# Heavy- and light-chain swaps in an antibody Fv against a Flavobacterium ABM domain protein

## The starting design and how it sat

The target was an ABM domain-containing protein from Flavobacterium, and the binder was an antibody Fv with a heavy and a light chain. Structures and outcomes alike were computed by a model; nothing here was measured. Residues are numbered sequentially along each chain.

Target sequence: MAIVIKFKHSNFTETKYLEAIKKLQDAGQGNPKGRSYHVCYGNNNEVDILDVWESMEDFEAFGEILIPILNSMEVKLGVPDIQNIFGIIKGY

Starting design: VH: EVQLVESGGGLVQPGRSLRLSCAASGFTLSSYLTHWVRQAPGKGLEWVSGIFKSGNYADYADSVKGRFTISRDNAKNSLYLQMNSLRAEDTALYYCAKAEGFPGTLTYYFDYWGQGTLVTVSS VL: DIQMTQSPSSLSASVGDRVTITCRASQSIDRLLNWFQHKPGKAPKLLIYGASSLYSGVPSRFSGSGSGTDFTLTISSLQPEDFATYYCQQYDQSLPRTFGQGTKLEIK

This is the structural model for those sequences.
């Protein structure tokens, strides 16, 4: 079952976000298996994240790469809100 | 059913080494985060080490870092703790534990523990 | 590291009493906290996860509450089998996962 994952009130900045993305790309995880959509939004000082994942298993596998990277940057994401997806309608 | 059985404990002199084993049955060990937790006599629970499902990352409590190594053998469905340069303060009952879910989410918990294996470090 | 401080370190109570044990984190951990029961000679047993969710098979007299830094385990009517040591454990994304020092609950 596909899931939407939201990190609200993430405790890092846009600059830290871009640094994390670079570190993930360097680890071969710029486009991780099972993430079909990724949005980082909010303001420069505190970003929110919305992800669409094909499964919780894929998210957890990505998390094993992500957690060490975030810890090395002294960055924490908030507790995620995880919900089932009942449908997706793509815009044009 | 789900079982975790620790072994390899015993009486050992300071400075020596021991290897603890945790044999899992009823589930695939590499599908879960797994941990070692210990309890010294008269003391509380202390997390010792944990290893990710992938096996690509492991971490340790400061008190054992550099001396202990966690590892896993998927073919034997077993978790190990190599304990080098043992000290008197390492005397404890050592548990292995299986976790459900993922850390940082609301559904992460140690749901099964072994019965423990006793390590005594004494001259 | 996130330090977990439990209160009280020990307490005595009678069967039928309402018992409250607290746990304080050195920094906010949201609801990322588990409670365990531990009896001598047995493996630790999960009671509560996510601060307030009752684990399967645990009697409903156990409940948990709190968020941020302050957490409470409550036993609404103490039973003879509830005499044990209780531990909180934080599981924030950062390692290590740390336990409180324990609260020993004894028969009065």
């Amino acid at each position: 079952m596909a899931i939407v994952i939201k990190f609200k009130h993430s405790n890092f900045t846009e600059t830290k976000y871009l640094e994390a993305i670079k570190k993930l790309q360097d680890a071969g995880q710029g486009n991780p298996k099972g993430r079909s959509y990724h949005v980082c939004y909010g303001n420069n000082n505190e970003v929110d994240i919305l992800d669409v994942w094909e499964s919780m298993e894929d998210f957890e596998a990505f998390g094993e790469i992500l957690i060490p990277i975030l810890n090395s940057m002294e960055v924490k994401l908030g507790v995620p809100d995880i919900q089932n997806i009942f449908g997706i309608i793509k815009g044009y | 059913e789900v079982q975790l059985v620790e072994s390899g404990g015993g009486l050992v002199q300071p400075g020596r080494s021991l290897r603890l084993s945790c044999a899992a049955s009823g589930f695939t060990l590499s599908s879960y985060l797994t941990h070692w937790v210990r309890q010294a006599p008269g003391k509380g629970l202390e997390w010792v080490s944990g290893i990710f499902k992938s096996g690509n990352y492991a971490d340790y409590a400061d008190s054992v870092k550099g001396r202990f190594t966690i590892s896993r053998d998927n073919a034997k469905n077993s978790l190990y703790l190599q304990m080098n340069s043992l000290r008197a303060e390492d005397t404890a009952l050592y548990y292995c534990a299986k976790a459900e879910g993922f850390p940082g989410t609301l559904t992460y918990y140690f749901d099964y523990w072994g019965q423990g294996t006793l390590v005594t470090v004494s001259s | 590291d996130i330090q977990m401080t439990q209160s009280p370190s020990s307490l005595s109570a009678s069967v039928g009493d309402r018992v409250t044990i607290t746990c304080r984190a050195s920094q906010s951990i949201d609801r990322l906290l588990n409670w365990f029961q531990h009896k001598p000679g047995k493996a630790p047993k999960l009671l509560i996860y996510g601060a307030s969710s009752l684990y399967s098979g645990v009697p409903s007299r156990f409940s948990g509450s709190g968020s941020g830094t302050d957490f409470t385990l409550t036993i609404s009517s103490l039973q003879p089998e509830d005499f044990a040591t209780y531990y909180c454990q934080q599981y924030d994304q950062s390692l290590p996962r740390t336990f409180g020092q324990g609260t020993k609950l004894e028969i009065k």

The heavy chain sat mainly over a helical face of the target. In CDR-H2, heavy F52 lay against target E64 and P68, heavy K53 formed a salt bridge with target E60, heavy S54 hydrogen-bonded to target E64, and heavy Y57 rested on target P68. In CDR-H3, heavy F102 covered target E60, G63, E64 and I67, while heavy L106 reached target V79. The light chain held the neighboring loop: light D30 and L32 met target V79, light D92 formed a salt bridge with target K76, and light Q93 and S94 hydrogen-bonded to target N71.

Each round below made one or more swaps in the best design so far. Where a round improved on it in prediction, its swaps were carried forward; otherwise they were dropped.

## Light L32->Y

The light L32->Y change seemed, in prediction, to hurt badly, and it was dropped. Light L32, in CDR-L1, had lain against target V79. With tyrosine there, the model could not settle on a reliable placement, so no new contacts can be read. Tyrosine is bulkier and more polar than leucine, which may have suited this setting poorly.

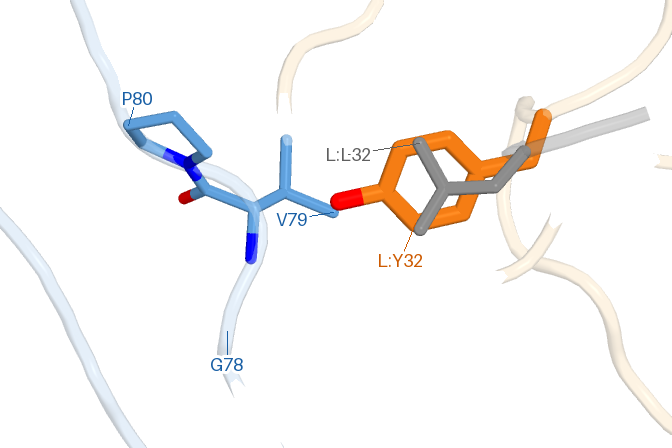
Light L32->Y near target G78, V79 and P80, with the old side chain gray, the new one orange and the target's residues blue. Dashes in these pictures mark polar contacts in a single prediction; the text follows the consensus of the predictions, so the two can differ.

## Heavy G104->L with light L32->Y

Per the predictions, heavy G104->L together with light L32->Y appeared to boost binding, and both swaps were carried forward. Heavy G104, in CDR-H3, had made only slight contact with target V79 and P80; heavy L104 lay against target F59 and I67. Light Y32 kept the contact with target V79. Since light L32->Y alone had fared far worse, adding heavy L104 made the difference, probably by burying a greasy side chain against greasy target residues. Heavy G104->L was not tried alone.

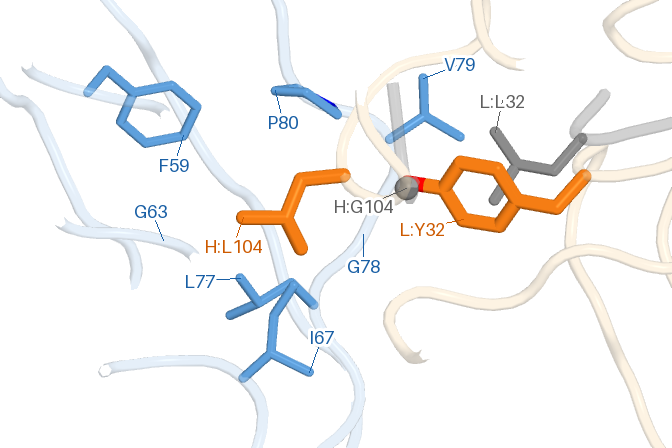
Heavy G104->L and light L32->Y, with target F59, G63, I67, L77, G78, V79 and P80.

## Light R31->T

Light R31->T: a far worse binder, by prediction, so R31 stayed. This CDR-L1 arginine had only grazed target V79, and the threonine version gave no dependable pose. The swap removed a positive charge and a long side chain, but so slight a contact does not explain so large a drop.

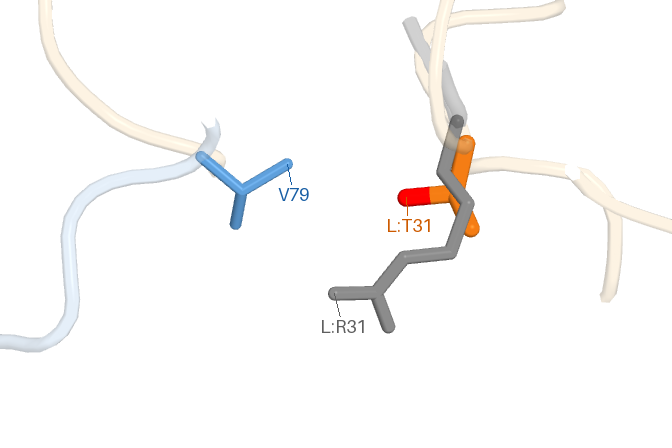
Light R31->T beside target V79.

## Heavy L33->I

The predicted outcome of heavy L33->I was a more stable complex with the target, and the swap was carried forward. Heavy residue 33, in CDR-H1, made a marginal contact with target E64 both before and after. The two side chains are equally greasy and equal in size, differing only in where they branch. The contacts do not explain the gain.

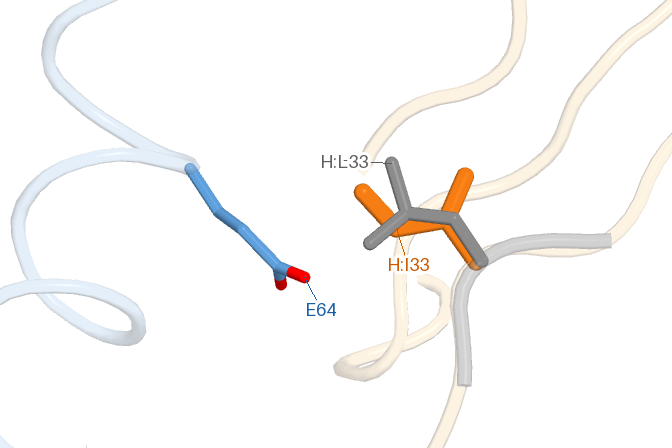
Heavy L33->I beside target E64.

## Heavy F102->R with light S94->D

With heavy F102->R and light S94->D, the binder likely ranked far below the best design so far, and neither swap was kept. Heavy F102 had covered target E60, G63, E64 and I67, while light S94, in CDR-L3, had lightly touched target I67 and N71. No trustworthy pose came back. Replacing a greasy aromatic ring with a charged side chain beside target I67 may have contributed, but the two swaps cannot be separated.

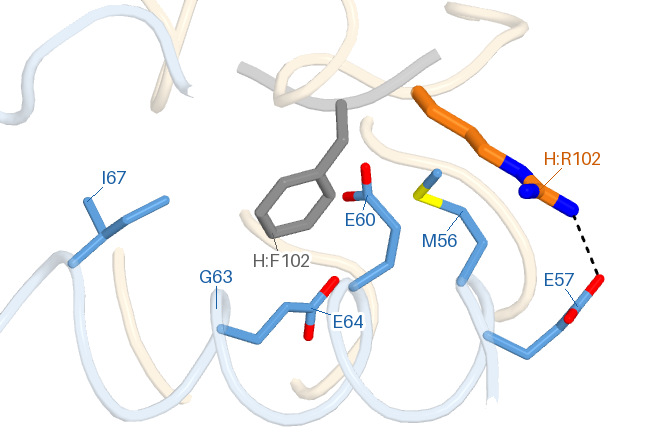
Heavy F102->R, with target M56, E57, E60, G63, E64 and I67.

## Heavy L104->V

The heavy L104->V change seemed, in prediction, to hurt severely, and L104 was retained. By now heavy L104 lay against target F59, I67 and L77. Heavy V104 kept I67 and gained target P80, but lost F59 and L77. Valine is smaller than leucine and probably filled the space less well. Light D92 also lost its contact with target K76 in this model.

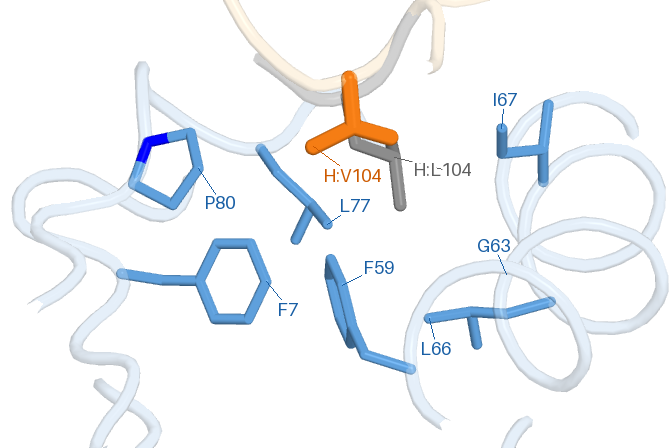
Heavy L104->V, with target F7, F59, G63, L66, I67, L77 and P80.

## Heavy P103->R with light Q93->L

Per the predictions, heavy P103->R with light Q93->L appeared to compromise binding heavily, and both were dropped. Heavy P103 had only brushed target I67. The side chain of light Q93 had hydrogen-bonded to the backbone of target L77 and rested against that residue. The new pose was too uncertain to read. Leucine cannot make a side-chain hydrogen bond, a plausible part of the loss, though the arginine may equally have been to blame.

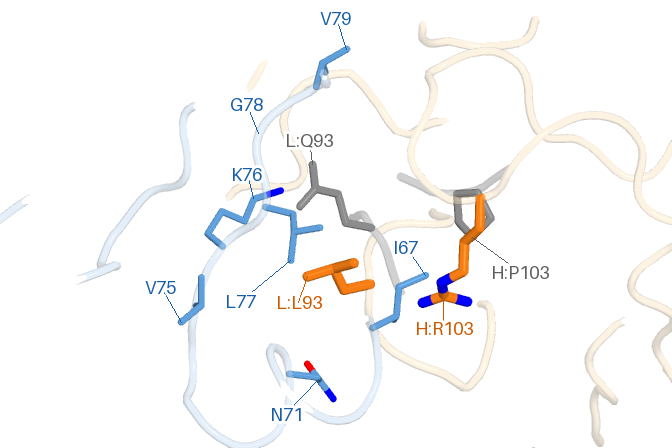
Light Q93->L and heavy P103->R, with target I67, N71, V75, K76, L77, G78 and V79.

## Heavy F52->L

Heavy F52->L: a much worse binder, in prediction, and F52 remained. This CDR-H2 phenylalanine had covered target E64, I67 and P68; heavy L52 touched only E64. Heavy Y57 gained a hydrogen bond to target N71, which evidently did not make up for the change. With a single swap in play, the likely reason is that leucine offers less surface than an aromatic ring.

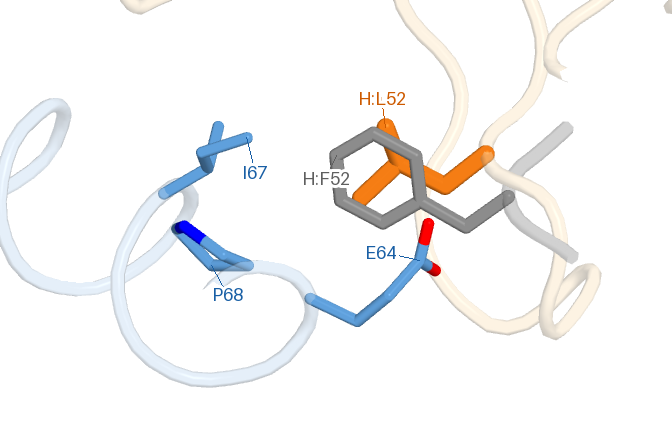
Heavy F52->L, with target E64, I67 and P68.

## Light Y32->G

The predicted outcome of light Y32->G was a less stable complex with the target, so Y32 stayed. The tyrosine had lain against target V79, while glycine made no lasting contact with the target. Glycine has no side chain to offer, which probably accounts for the loss.

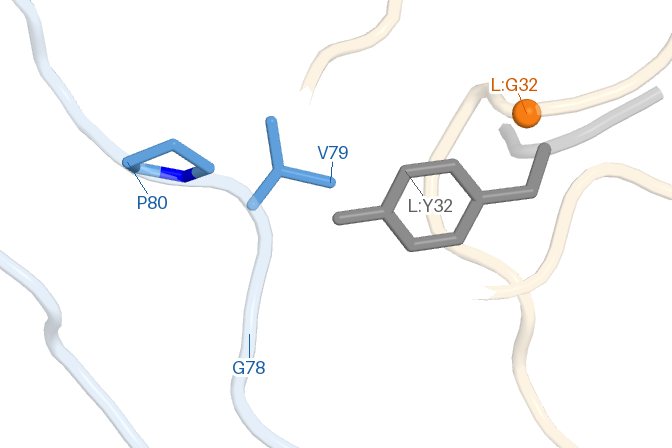
Light Y32->G, with target G78, V79 and P80.

## Heavy L104->I with light D92->Y

With heavy L104->I and light D92->Y, the binder likely ranked below the best design so far, and both swaps were set aside. Heavy I104 kept target F59 and I67 and exchanged L77 for F7. Light Y92 only skimmed target K76 and L77, where D92 had sat firmly against K76. Light Q93 gained a hydrogen bond to target N71, but heavy F52 lost I67 and light D30 lost V79. Tyrosine lacks the negative charge that suits a lysine, a possible factor, yet the round cannot say which swap did the harm.

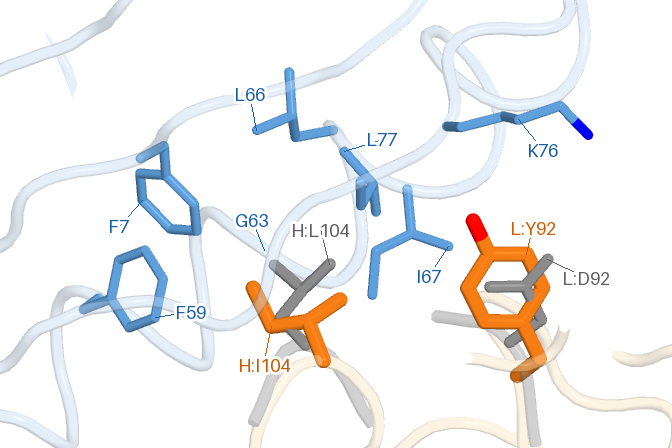
Heavy L104->I and light D92->Y, with target F7, F59, G63, L66, I67, K76 and L77.

## Heavy Y57->L and F102->L with light D30->Q

The combined change of heavy Y57->L, heavy F102->L and light D30->Q seemed, in prediction, to hurt greatly, and none was kept. Heavy Y57 had rested on target P68, heavy F102 on target E60, G63, E64 and I67, and light D30 on target V79. The model gave no pose worth interpreting. Two aromatic rings were lost at once, which may matter, but the blame cannot be divided.

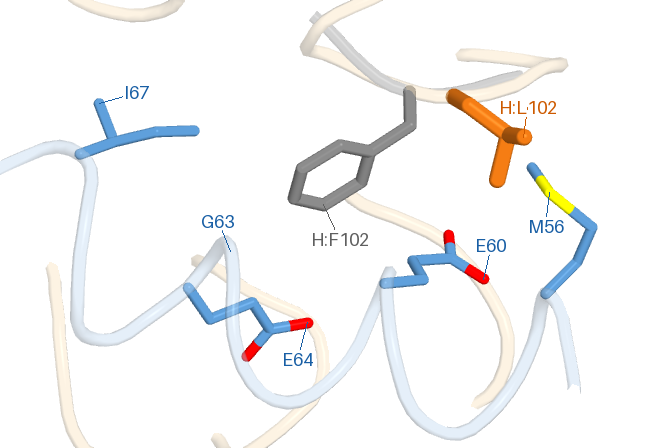
Heavy F102->L, with target M56, E60, G63, E64 and I67.

## Heavy E100->D with light P96->S and R97->V

Per the predictions, heavy E100->D, light P96->S and light R97->V together appeared to boost binding, and all three were carried forward. None of these CDR-H3 and CDR-L3 positions held a steady contact with the target before or after. The contacts therefore do not explain the gain, nor can it be assigned to any one swap.

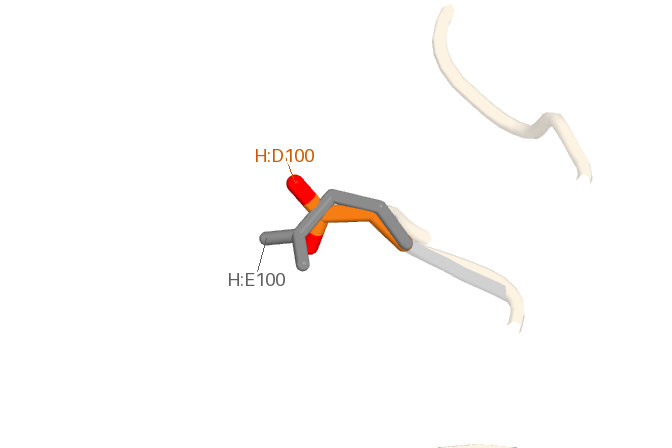
Heavy E100->D, with no target residue close enough to be drawn.

## Heavy S54->T

Heavy S54->T: no real change in binding, by prediction, and S54 was left in place. Both residues hydrogen-bonded to target E64 through backbone and side chain. Threonine keeps serine's hydroxyl, which probably explains the match. Heavy P103 lost its contact with target I67, at no evident cost.

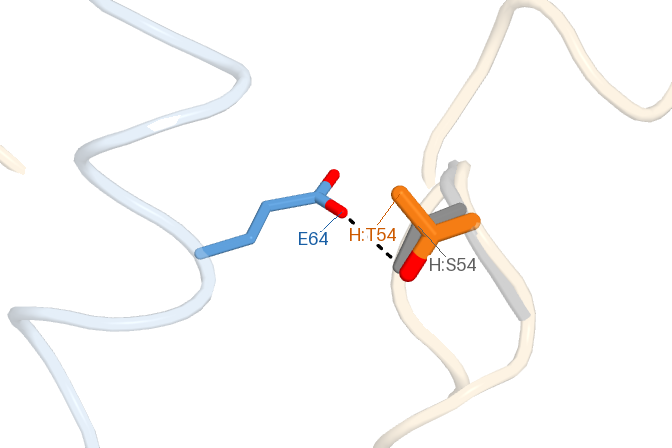
Heavy S54->T beside target E64.

## Heavy F102->R with light D92->G

The predicted outcome of heavy F102->R with light D92->G was a far less stable complex with the target, and both were dropped. Heavy R102 formed a salt bridge with target E60 and touched M56, but gave up G63, E64 and I67. Light G92 lost every contact with target K76, including D92's salt bridge. Glycine cannot supply that charge, a likely contributor, although the swaps were not tested apart.

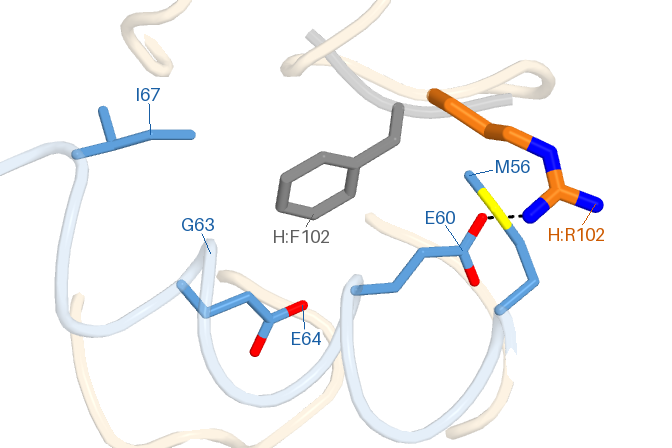
Heavy F102->R, with target M56, E60, G63, E64 and I67.

## Heavy T105->K

With heavy T105->K, the binder likely ranked alongside the best design so far, and T105 was kept. The threonine had rested on target P80. Heavy K105 instead reached target M56 and I82 and formed a salt bridge with target E60. The new charge pairing perhaps offset the lost contact.

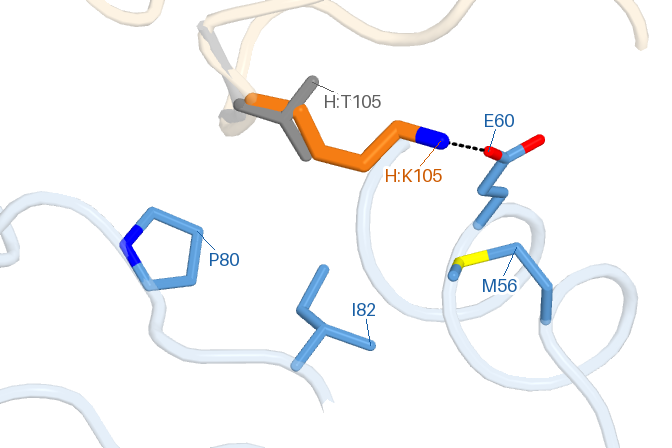
Heavy T105->K, with target M56, E60, P80 and I82.

## Light Y32->F, D92->T and L95->N

The light Y32->F, D92->T and L95->N changes together seemed, in prediction, to hurt profoundly, and all were dropped. Light F32 still lay against target V79. Light T92, however, lost the salt bridge and all other contact with target K76, and light N95 lost L95's faint touch on target I67. The missing negative charge at light 92 is a plausible cause, but not an isolated one.

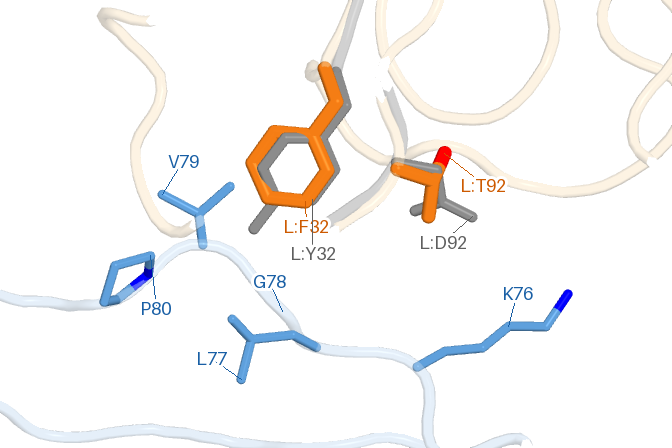
Light Y32->F and D92->T, with target K76, L77, G78, V79 and P80.

## Heavy Y57->T with heavy F102->M

Per the predictions, heavy Y57->T with heavy F102->M appeared to compromise binding, and neither was adopted. Heavy T57 made only a faint contact with target P68. Heavy M102 kept target E60 and G63 but lost E64 and I67. Both swaps removed an aromatic ring, which probably weakened the greasy contact, in shares that remain unknown.

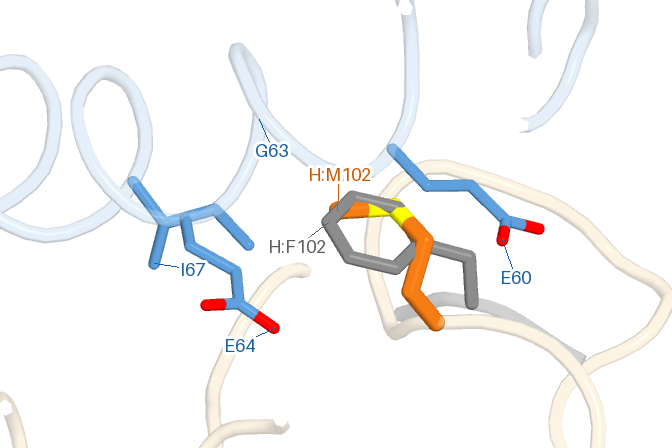
Heavy F102->M, with target E60, G63, E64 and I67.

## The final design

The overall best was the design carrying heavy L33->I, E100->D and G104->L with light L32->Y, P96->S and R97->V. It was predicted to rank far above the starting design.

Final design: VH: EVQLVESGGGLVQPGRSLRLSCAASGFTLSSYITHWVRQAPGKGLEWVSGIFKSGNYADYADSVKGRFTISRDNAKNSLYLQMNSLRAEDTALYYCAKADGFPLTLTYYFDYWGQGTLVTVSS VL: DIQMTQSPSSLSASVGDRVTITCRASQSIDRYLNWFQHKPGKAPKLLIYGASSLYSGVPSRFSGSGSGTDFTLTISSLQPEDFATYYCQQYDQSLSVTFGQGTKLEIK

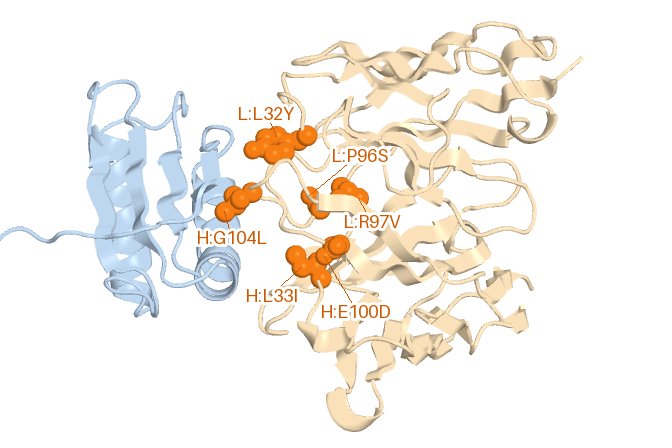
The whole final complex, with the target pale blue, the binder pale orange and the side chains that differ from the start as orange spheres.

## What this target wants from a binder

The predictions favor a greasy, largely aromatic heavy-chain surface over the target's helical face. The clearest case is heavy 52, where phenylalanine covered target E64, I67 and P68 and leucine alone was far worse. Heavy 102 also seems to want phenylalanine: arginine, leucine and methionine all accompanied losses, though always beside other swaps. Tyrosine at heavy 57 is favored only tentatively, for the same reason. At heavy 104, leucine suited target F59 and I67, and valine was clearly poorer; isoleucine was tested only in company.

Around these, polar contacts matter. Heavy K53 pairs with target E60, though it was never varied. Heavy 54 wants a small hydroxyl side chain facing target E64, and serine and threonine served equally. Heavy 105 tolerated both threonine and lysine.

On the light chain, position 92 probably wants a negative charge for target K76, since tyrosine, glycine and threonine all came with losses, none of them isolated. Light 32 should fill the space by target V79: glycine was worse, while tyrosine's value depended on its setting. Light Q93, with its hydrogen bonds to target N71 and L77, is best left alone, as is light R31, whose importance the contacts do not explain.

What the predictions advise against is trimming the greasy side chains at heavy 52 and 104, emptying light 32, and, less certainly, placing a charge at heavy 102 or removing the one at light 92. The gains at heavy 33 and from the trio at heavy 100 and light 96 and 97 are a reminder that contacts alone do not account for every predicted improvement.